User: The target is a DUF7352 domain-containing protein from Listeriaceae.

Target sequence: MNWKIYKYELEIKDSQTIDVPAESVVLSIKNQHEKPVLYVLSDLDCERKGYIRIECRGTGHPCTGTEPFEIVETVLLDDGNLVFHFFTHRMPIPYRQSIS

Starting nanobody sequence: QVQLQESGGGLVQPGGSLRLSCAASGLTSDAYVMSWYRQAPGKERELVATTIGSRGTTQYADSVKGRFTISRDNAKNTVSLQMNSLKPEDTAVYYCNLYYTDGGGNKPYWGQGTQVTVSS

A model of the two together, with the target as the first chain:
């Protein structure tokens, strides 16, 4: 096992997925240099891949399609003028086959 | 209401340049994220470049880094995409996207799109 923390810059949009090693754990989503960044702990020896689902909603925006998620991270950008709520799971969903 | 108008698309040879522009009207807040997305036939829409907030923090797709430059004119609520060293794989409809707070939260606005074709 060879665990390392990676970061992934996220897009600002309602839904996205991030490809990661299947043996991974979502740590957090934070503002880094005015960008939303996902931090993931991964086993570098794991050759199997999976994906992390991420949903994003603004304050007061309808949250349909965001439940249940284990992690909610509120990210403040632009001195607090932009507020995004990110929803995700602790663990990735493993791929069975190549992405179609 | 918010409206986005793209311009600057066209036909260009490989290695050429184009400058896209997106003008936003009807904004009631200066807190927004403005982005360019593109969609080639048979492919999903993908992010090309974005500018975040009044500070103009940028994000770029790896495939365009060093070739494309996003810039923002906050006084005119206009965002431009300078596209240099164009390749055939850059052929797509380019869409302007805006996430904008209107008192009920952030929600997306999209332009109609402008065609960019890179062909010899």
């Amino acid at each position: 096992m060879n665990w390392k923390i990676y970061k992934y810059e996220l897009e600002i949009k309602d839904s996205q997925t991030i490809d990661v090693p299947a043996e991974s754990v979502v740590l957090s989503i934070k503002n880094q240099h005015e960008k939303p960044v996902l931090y993931v702990l991964s086993d570098l020896d794991c050759e199997r891949k999976g994906y992390i689902r991420i949903e994003c909603r603004g304050t007061g925006h309808p949250c349909t399609g965001t439940e249940p998620f284990e992690i909610v991270e509120t990210v403040l950008l632009d001195d607090g003028n932009l507020v995004f709520h990110f929803f995700t799971h602790r663990m990735p969903i493993p791929y069975r086959q190549s992405i179609s | 209401q918010v409206q986005l108008q793209e311009s600057g698309g066209g036909l260009v040879q490989p290695g050429g340049s184009l400058r896209l522009s997106c003008a936003a009207s009807g904004l009631t807040s200066d807190a927004y994220v403005m982005s360019w997305y593109r969609q080639a036939p048979g492919k999903e829409r993908e992010l090309v470049a974005t500018t975040i907030g009044s500070r103009g923090t940028t994000q770029y797709a790896d495939s365009v880094k060093g070739r494309f430059t996003i810039s923002r004119d906050n006084a005119k609520n206009t965002v431009s995409l300078q596209m240099n060293s164009l390749k055939p794989e850059d052929t797509a409809v380019y869409y302007c996207n805006l996430y904008y707070t209107d008192g009920g939260g952030n929600k997306p606005y999209w332009g109609q799109g402008t065609q960019v074709t890179v062909s010899s």

Model: All structures and binding changes described here are computed by a model that evaluates predicted interfaces, not measured.

User: What happens with nanobody mutations Arg55 to Tyr in CDR2 and Lys107 to His in CDR3?

Model: Arg55 forms salt bridges with target Glu34 and Asp79, while Lys107 grazes target His61. The variant is favored by the calculation and becomes the current lead. Tyr55 rests against both acids and hydrogen-bonds to Asp79, which may compensate for the lost charge pairing. His107 stays peripheral, and binder Tyr99 loses its packing on target Ile12 and Lys13, so the contacts don't explain the gain.

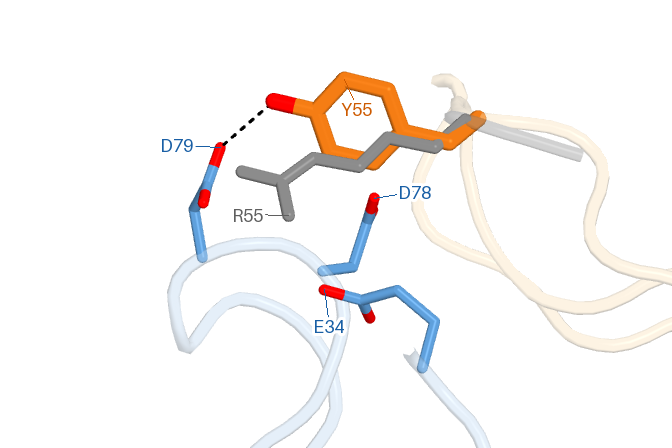
Arg55 to Tyr beside target Glu34, Asp78 and Asp79, with the old side chain gray, the new one orange and target residues blue. These views use one predicted model apiece and draw its polar contacts as dashes; a bond that most other predictions lack is treated as absent in the text.

User: What about Ala31 to Ser in CDR1, with Asp102 to Arg in CDR3?

Model: Ala31 lies against target Asn81, and Asp102 has no lasting contact. This pair comes out ahead in the prediction and is carried forward. Ser31 keeps that packing and adds a hydrogen bond to target Asp78, while Arg102 hydrogen-bonds to Asn81. Both supply donors to a polar, acidic loop, so either could account for the improvement.

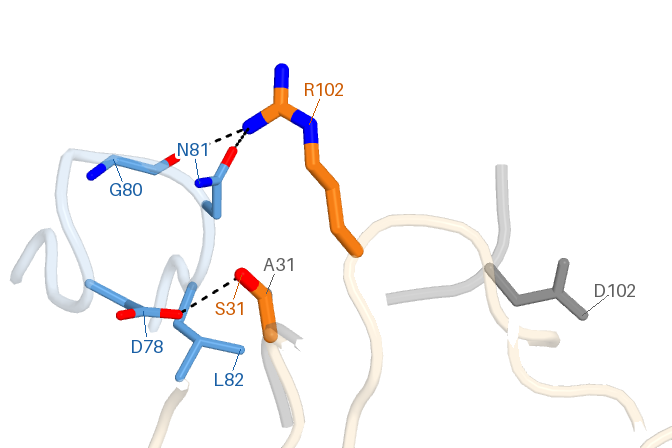
Ala31 to Ser and Asp102 to Arg near target Asp78, Asn81 and Leu82.

User: And Tyr55 to Arg, with Thr101 to Asp in CDR3?

Model: Tyr55 touches and hydrogen-bonds to target Asp79; Thr101 has no regular partner. The prediction is essentially unchanged, so the current lead stays. Arg55 regains its salt bridges to target Glu34 and Asp79, and Asp101 only brushes target Asn81. These acids seem to accept either a positive charge or a neutral donor.

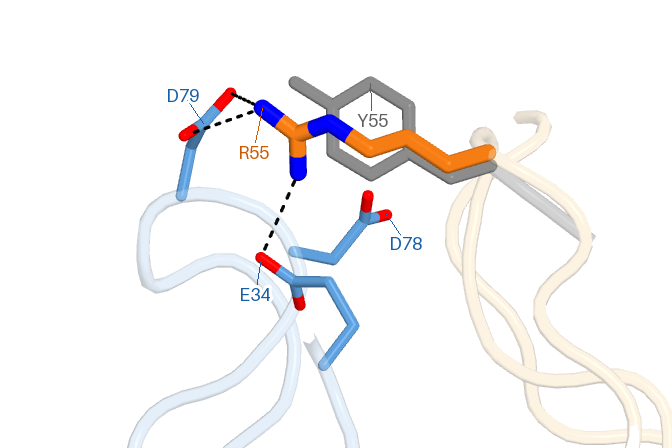
Tyr55 to Arg beside target Glu34, Asp78 and Asp79.

User: How does CDR1 respond to Ser31 to Gly, Tyr32 to Thr and Val33 to Gln?

Model: Ser31 contacts target Asp78 and Asn81, Tyr32 grazes target Leu82, and Val33 nestles against target Ile12 and Phe84. The calculation strongly disfavors this variant and finds no reliable binding position. Glycine removes a hydrogen-bonding hydroxyl, and glutamine brings a longer, polar side chain to a hydrophobic patch. Either is a plausible cause, as is losing the ring at 32.

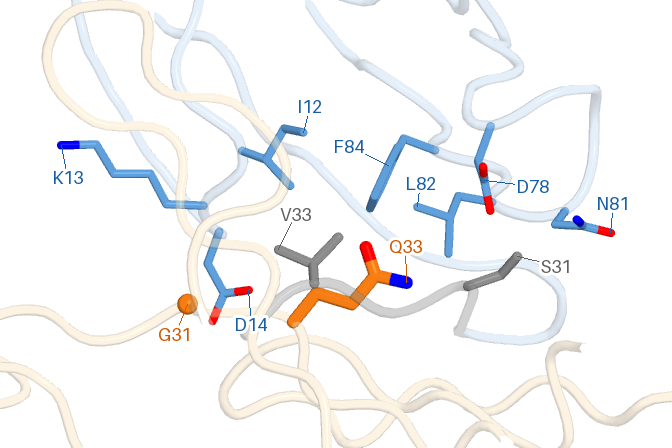
Val33 to Gln and Ser31 to Gly near target Ile12, Asp78, Asn81 and Phe84.

User: What do Ser54 to Gln and Tyr55 to Arg do in CDR2?

Model: Ser54 hydrogen-bonds to target Asp78 through both backbone and side chain, and Tyr55 bonds to target Asp79. The variant comes out about level and is not kept. Gln54 preserves the backbone bond and leans on Asp78, while Arg55 forms a salt bridge with Asp79. Position 54 may be tolerant because its backbone does part of the work.

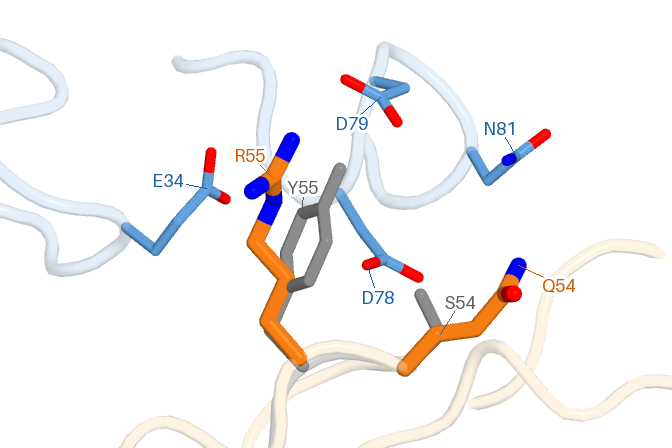
Ser54 to Gln and Tyr55 to Arg by target Glu34, Asp78 and Asp79.

User: Further along CDR2, what about Thr57 to Ala and Thr58 to Asn?

Model: Thr57 sits against target Glu34 and Lys35, and Thr58 lightly touches Lys35. Predicted binding hardly moves, leaving the current lead in place. Ala57 retains the packing, and the Asn58 backbone hydrogen-bonds to Lys35. Hydrogen bonds appear elsewhere too, while binder Ser31 slips off target Asn81. A small side chain seems sufficient at 57.

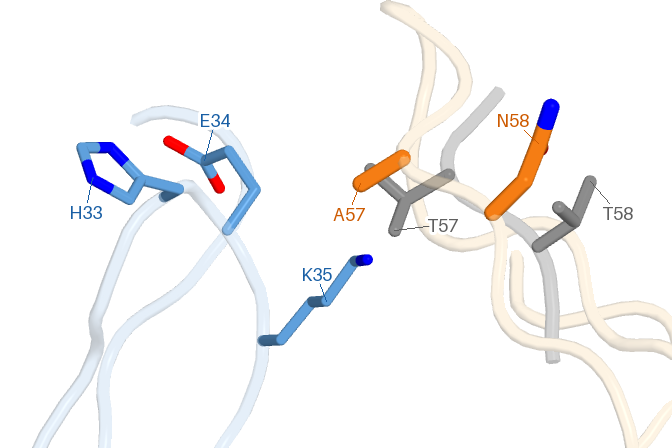
Thr57 to Ala and Thr58 to Asn alongside target His33, Glu34 and Lys35.

User: How about Gly53 to Leu with Gln59 to Asn, both in CDR2?

Model: Gly53 skims target Asp78 and Leu82, and Gln59 hydrogen-bonds to the backbone of target Leu10. The pair is predicted to destabilize the complex greatly, with no dependable docking arrangement. Leucine may not fit where glycine sits, and the shorter asparagine may not reach Leu10.

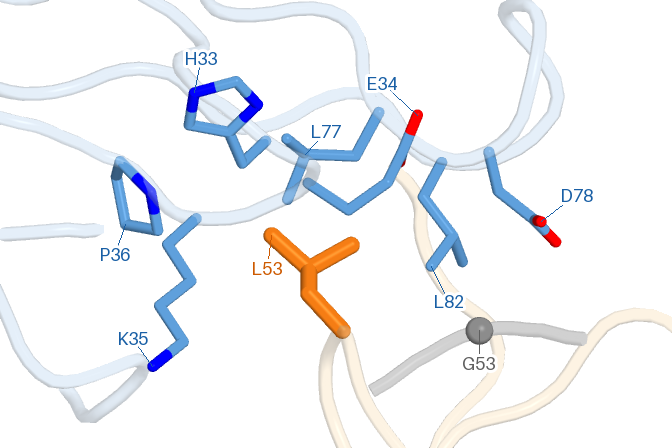
Gly53 to Leu, laid onto the earlier design's pose, near target Glu34, Asp78 and Leu82.

User: What about Gly53 to Asp with Thr57 to Asn?

Model: Gly53 lies close to target Asp78 and Leu82, while Thr57 meets target Glu34 and Lys35. This variant falls far behind in the prediction, and its placement is uncertain. Aspartate probably adds both crowding and repulsion beside Asp78, though Asn57 could contribute.

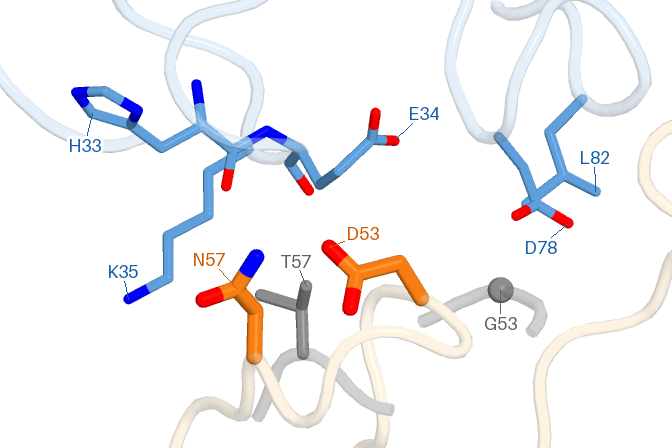
Gly53 to Asp and Thr57 to Asn, overlaid on the earlier design's pose, near target Glu34, Lys35 and Asp78.

User: And Thr57 to Val, with Tyr99 to Arg in CDR3?

Model: Thr57 touches target Glu34 and Lys35. Tyr99 packs against target Ile12 and Phe84 and hydrogen-bonds to target Asp14 and the Cys56 backbone. The combination is heavily disfavored by the calculation, and no trustworthy pose emerges. Valine is close to threonine in shape, so I suspect Arg99, which cannot reproduce the aromatic packing, but the effects aren't separated.

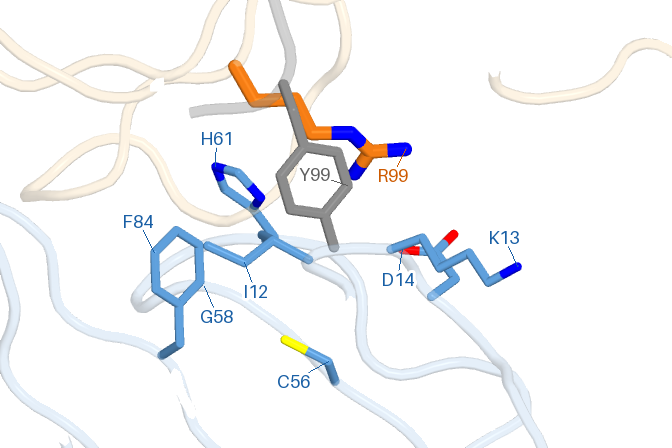
Tyr99 to Arg, placed on the earlier design's pose, among target Ile12, Asp14, Cys56 and Phe84.

User: What comes of Val33 to Glu with Gly53 to Asp?

Model: Val33 covers target Ile12 and Phe84, and Gly53 borders target Asp78 and Leu82. The prediction puts this variant far behind, without a convincing bound arrangement. Likely reasons are the cost of burying a charge against hydrophobic residues and of placing another acid near Asp78.

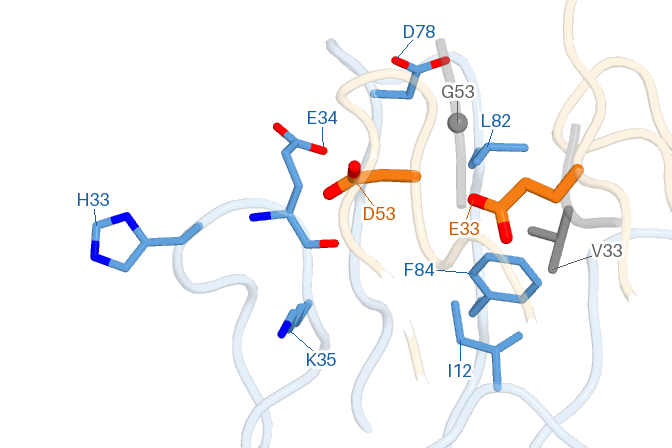
Val33 to Glu and Gly53 to Asp, laid onto the earlier design's pose, near target Ile12, Asp78 and Phe84.

User: How do Tyr55 to Phe, Tyr99 to Glu and Asn106 to Tyr fare?

Model: Tyr55 bonds to target Asp79, Tyr99 engages target Ile12, Asp14, Cys56 and Phe84, and Asn106 in CDR3 has no persistent contact. Together they are predicted to destabilize the complex severely. Phe55 lacks the hydroxyl that bonds to Asp79, and Glu99 replaces ring packing with a negative charge near Asp14. Tyr106 gains packing on target Gly58, His61 and Phe84, plus a backbone hydrogen bond with target Thr59, but the losses apparently outweigh this.

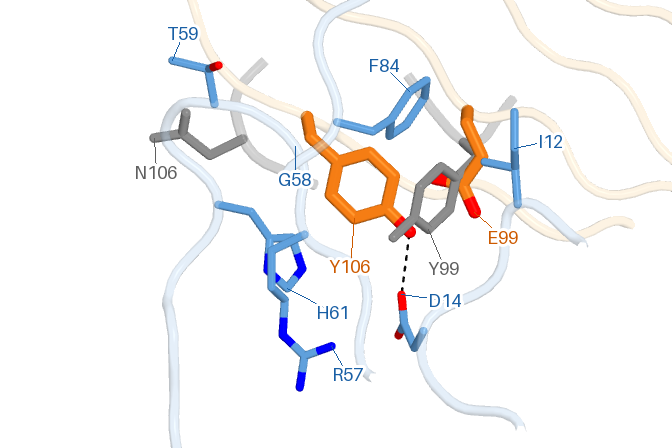
Tyr99 to Glu and Asn106 to Tyr near target Asp14, Thr59, His61 and Phe84.

User: What about Asp30 to Tyr in CDR1, with Gln59 to Lys?

Model: Asp30 only brushes target Asp78, whereas Gln59 bonds to the target's Leu10 backbone. The calculation disfavors the pair by a wide margin and cannot place the nanobody confidently. Lysine may not match the amide's hydrogen-bonding geometry, although the bulky Tyr30 could also be responsible.

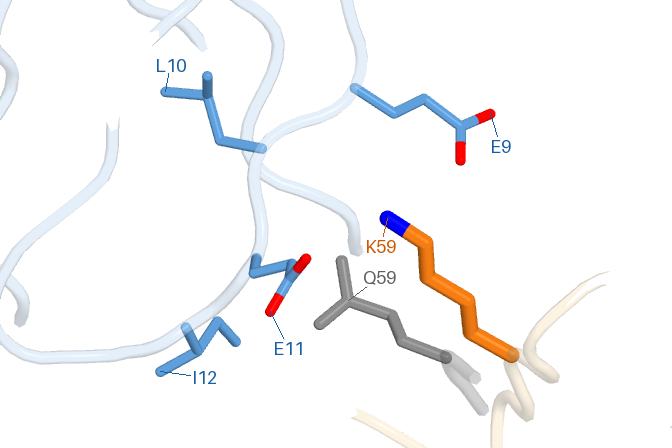
Gln59 to Lys beside target Glu9, Leu10, Glu11 and Ile12.

User: And Tyr55 to Arg, with Thr101 to Trp and Gly105 to Gln in CDR3?

Model: Tyr55 bonds to target Asp79, while Thr101 and Gly105 make no sustained contact. This variant is predicted to stabilize the complex and becomes the current lead. Arg55 forms salt bridges with target Glu34 and Asp79, and the backbone of binder Tyr99 gains a hydrogen bond to target His61. Neither Trp101 nor Gln105 holds onto the target. Since earlier variants restoring Arg55 come out level, these CDR3 mutations may help by shaping the loop, but nothing isolates that.

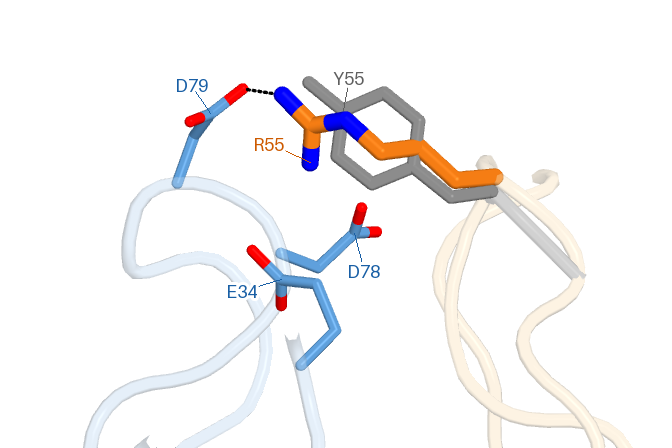
Tyr55 to Arg facing target Glu34, Asp78 and Asp79.

User: What happens with Asp30 to Ile, Tyr99 to Lys and Pro108 to Glu?

Model: Asp30 has no stable partner here. Tyr99 now reaches target Ile12, Lys13, Asp14, Cys56, His61 and Phe84, and Pro108 in CDR3 rests on His61. The variant comes out behind in the prediction. Lys99 retains only Phe84, Glu108 scarcely reaches His61, and binder Tyr100 loses its packing on target Gly58, His61 and Leu82. New packing elsewhere seems insufficient to offset this loosening of CDR3.

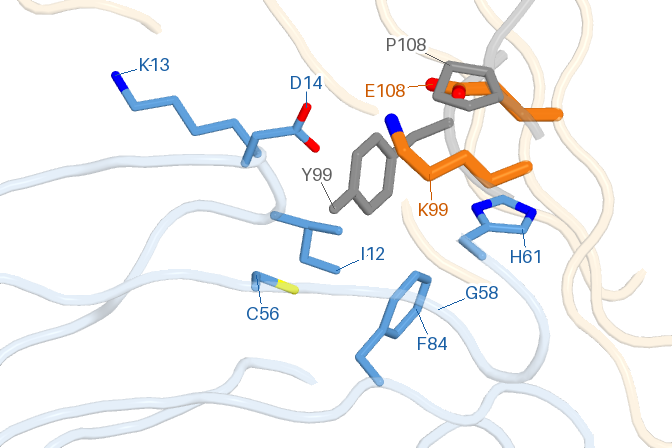
Tyr99 to Lys and Pro108 to Glu near target Ile12, Asp14, His61 and Phe84.

User: How about Tyr99 to Lys with Arg102 to Tyr and Gln105 to Lys?

Model: Tyr99 has that same broad network, Arg102 touches and hydrogen-bonds to target Asn81, and Gln105 lacks a steady partner. These mutations are strongly disfavored by the calculation, leaving no reliable pose to inspect. Replacing Tyr99 and Arg102 together plausibly weakens CDR3's hold on separate parts of the site.

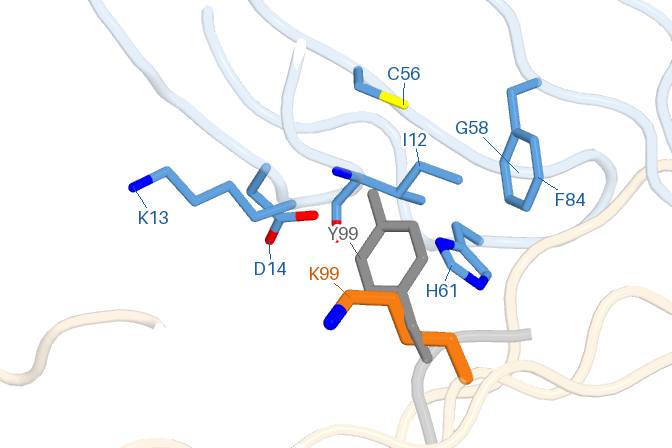
Tyr99 to Lys, overlaid on the earlier design's pose, among target Ile12, Asp14, His61 and Phe84.

User: What about just Asp30 to Ile and Pro108 to Glu?

Model: Of the old residues, only Pro108 has a consistent contact, with target His61. The pair lands far behind the current lead in the prediction. Ile30 finds no partner and Glu108 only grazes His61. Despite some new packing, binder Thr58 loses its bond to target Lys35, and Tyr99 comes off target Ile12 and Lys13. Proline's rigidity may support CDR3, though Ile30 could matter too. The contacts don't explain why the loss is smaller when Tyr99 to Lys is included.

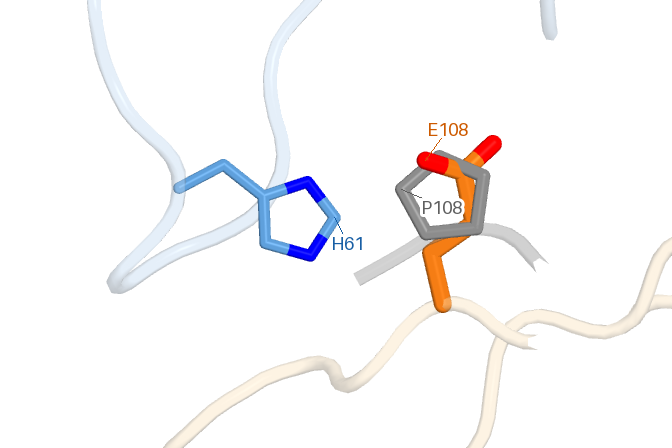
Pro108 to Glu beside target His61.

User: And Asp30 to Ile with Trp101 to Asp?

Model: Neither old residue keeps in steady touch with the target. The variant is predicted to destabilize the complex and is not kept. Ile30 remains unengaged, and Asp101 skims target Asn81. Binder Asn106 gains hydrogen bonds to the target backbone, but binder Thr57 loses target Glu34, and Tyr99 loses target Lys13 and Cys56. An indirect change in loop shape is possible. Every variant containing Ile30 falls behind, so Trp101's removal cannot be singled out.

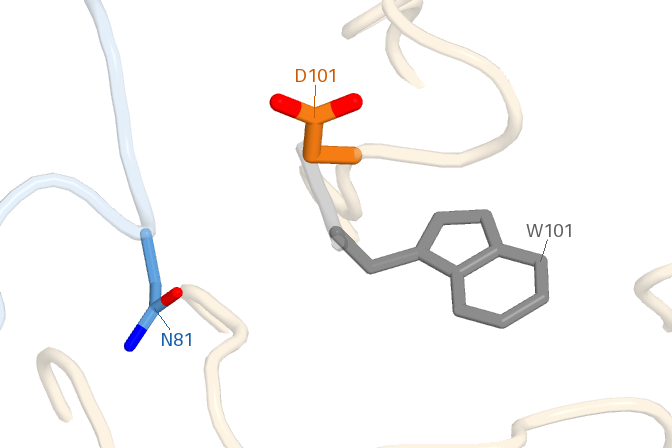
Trp101 to Asp beside target Asn81.

User: Which design is best overall, and what does this target want from a binder?

Model: The current lead comes out far ahead of the starting nanobody in the prediction, with a moderately confident interface. It carries Ala31 to Ser, Thr101 to Trp, Asp102 to Arg, Gly105 to Gln and Lys107 to His, with Arg55 restored.

Final sequence: QVQLQESGGGLVQPGGSLRLSCAASGLTSDSYVMSWYRQAPGKERELVATTIGSRGTTQYADSVKGRFTISRDNAKNTVSLQMNSLKPEDTAVYYCNLYYWRGGQNHPYWGQGTQVTVSS

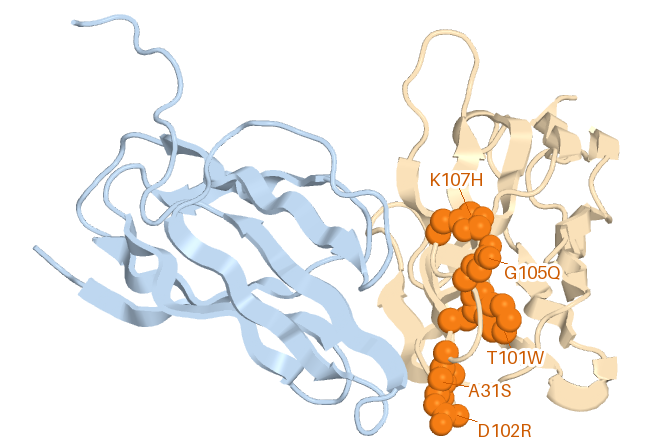
The whole final complex, with the target pale blue, the binder pale orange and side chains that differ from the start as orange spheres.

The predictions favor a hydrophobic center, with binder Val33, Ile52 and Tyr99 covering the target's Ile12 and Phe84 patch, and binder Tyr100 and Pro108 against target His61. Tyrosine appears to suit 99 because it combines ring packing with hydrogen bonding.

Around that center, they favor hydrogen-bond donors: Ser31 and Ser54 for target Asp78, arginine or tyrosine at 55 for target Asp79, Gln59 for the target's Leu10 backbone, and Arg102 for target Asn81. Binder positions 54, 57 and 58 tolerate some change.

They disfavor variants that put polar or charged residues at 33, enlarge Gly53, bring acids near target Asp14 or Asp78, or replace binder Asp30, Gln59, Tyr99 or Pro108. Because every variant combines mutations, these preferences for individual positions remain inferences.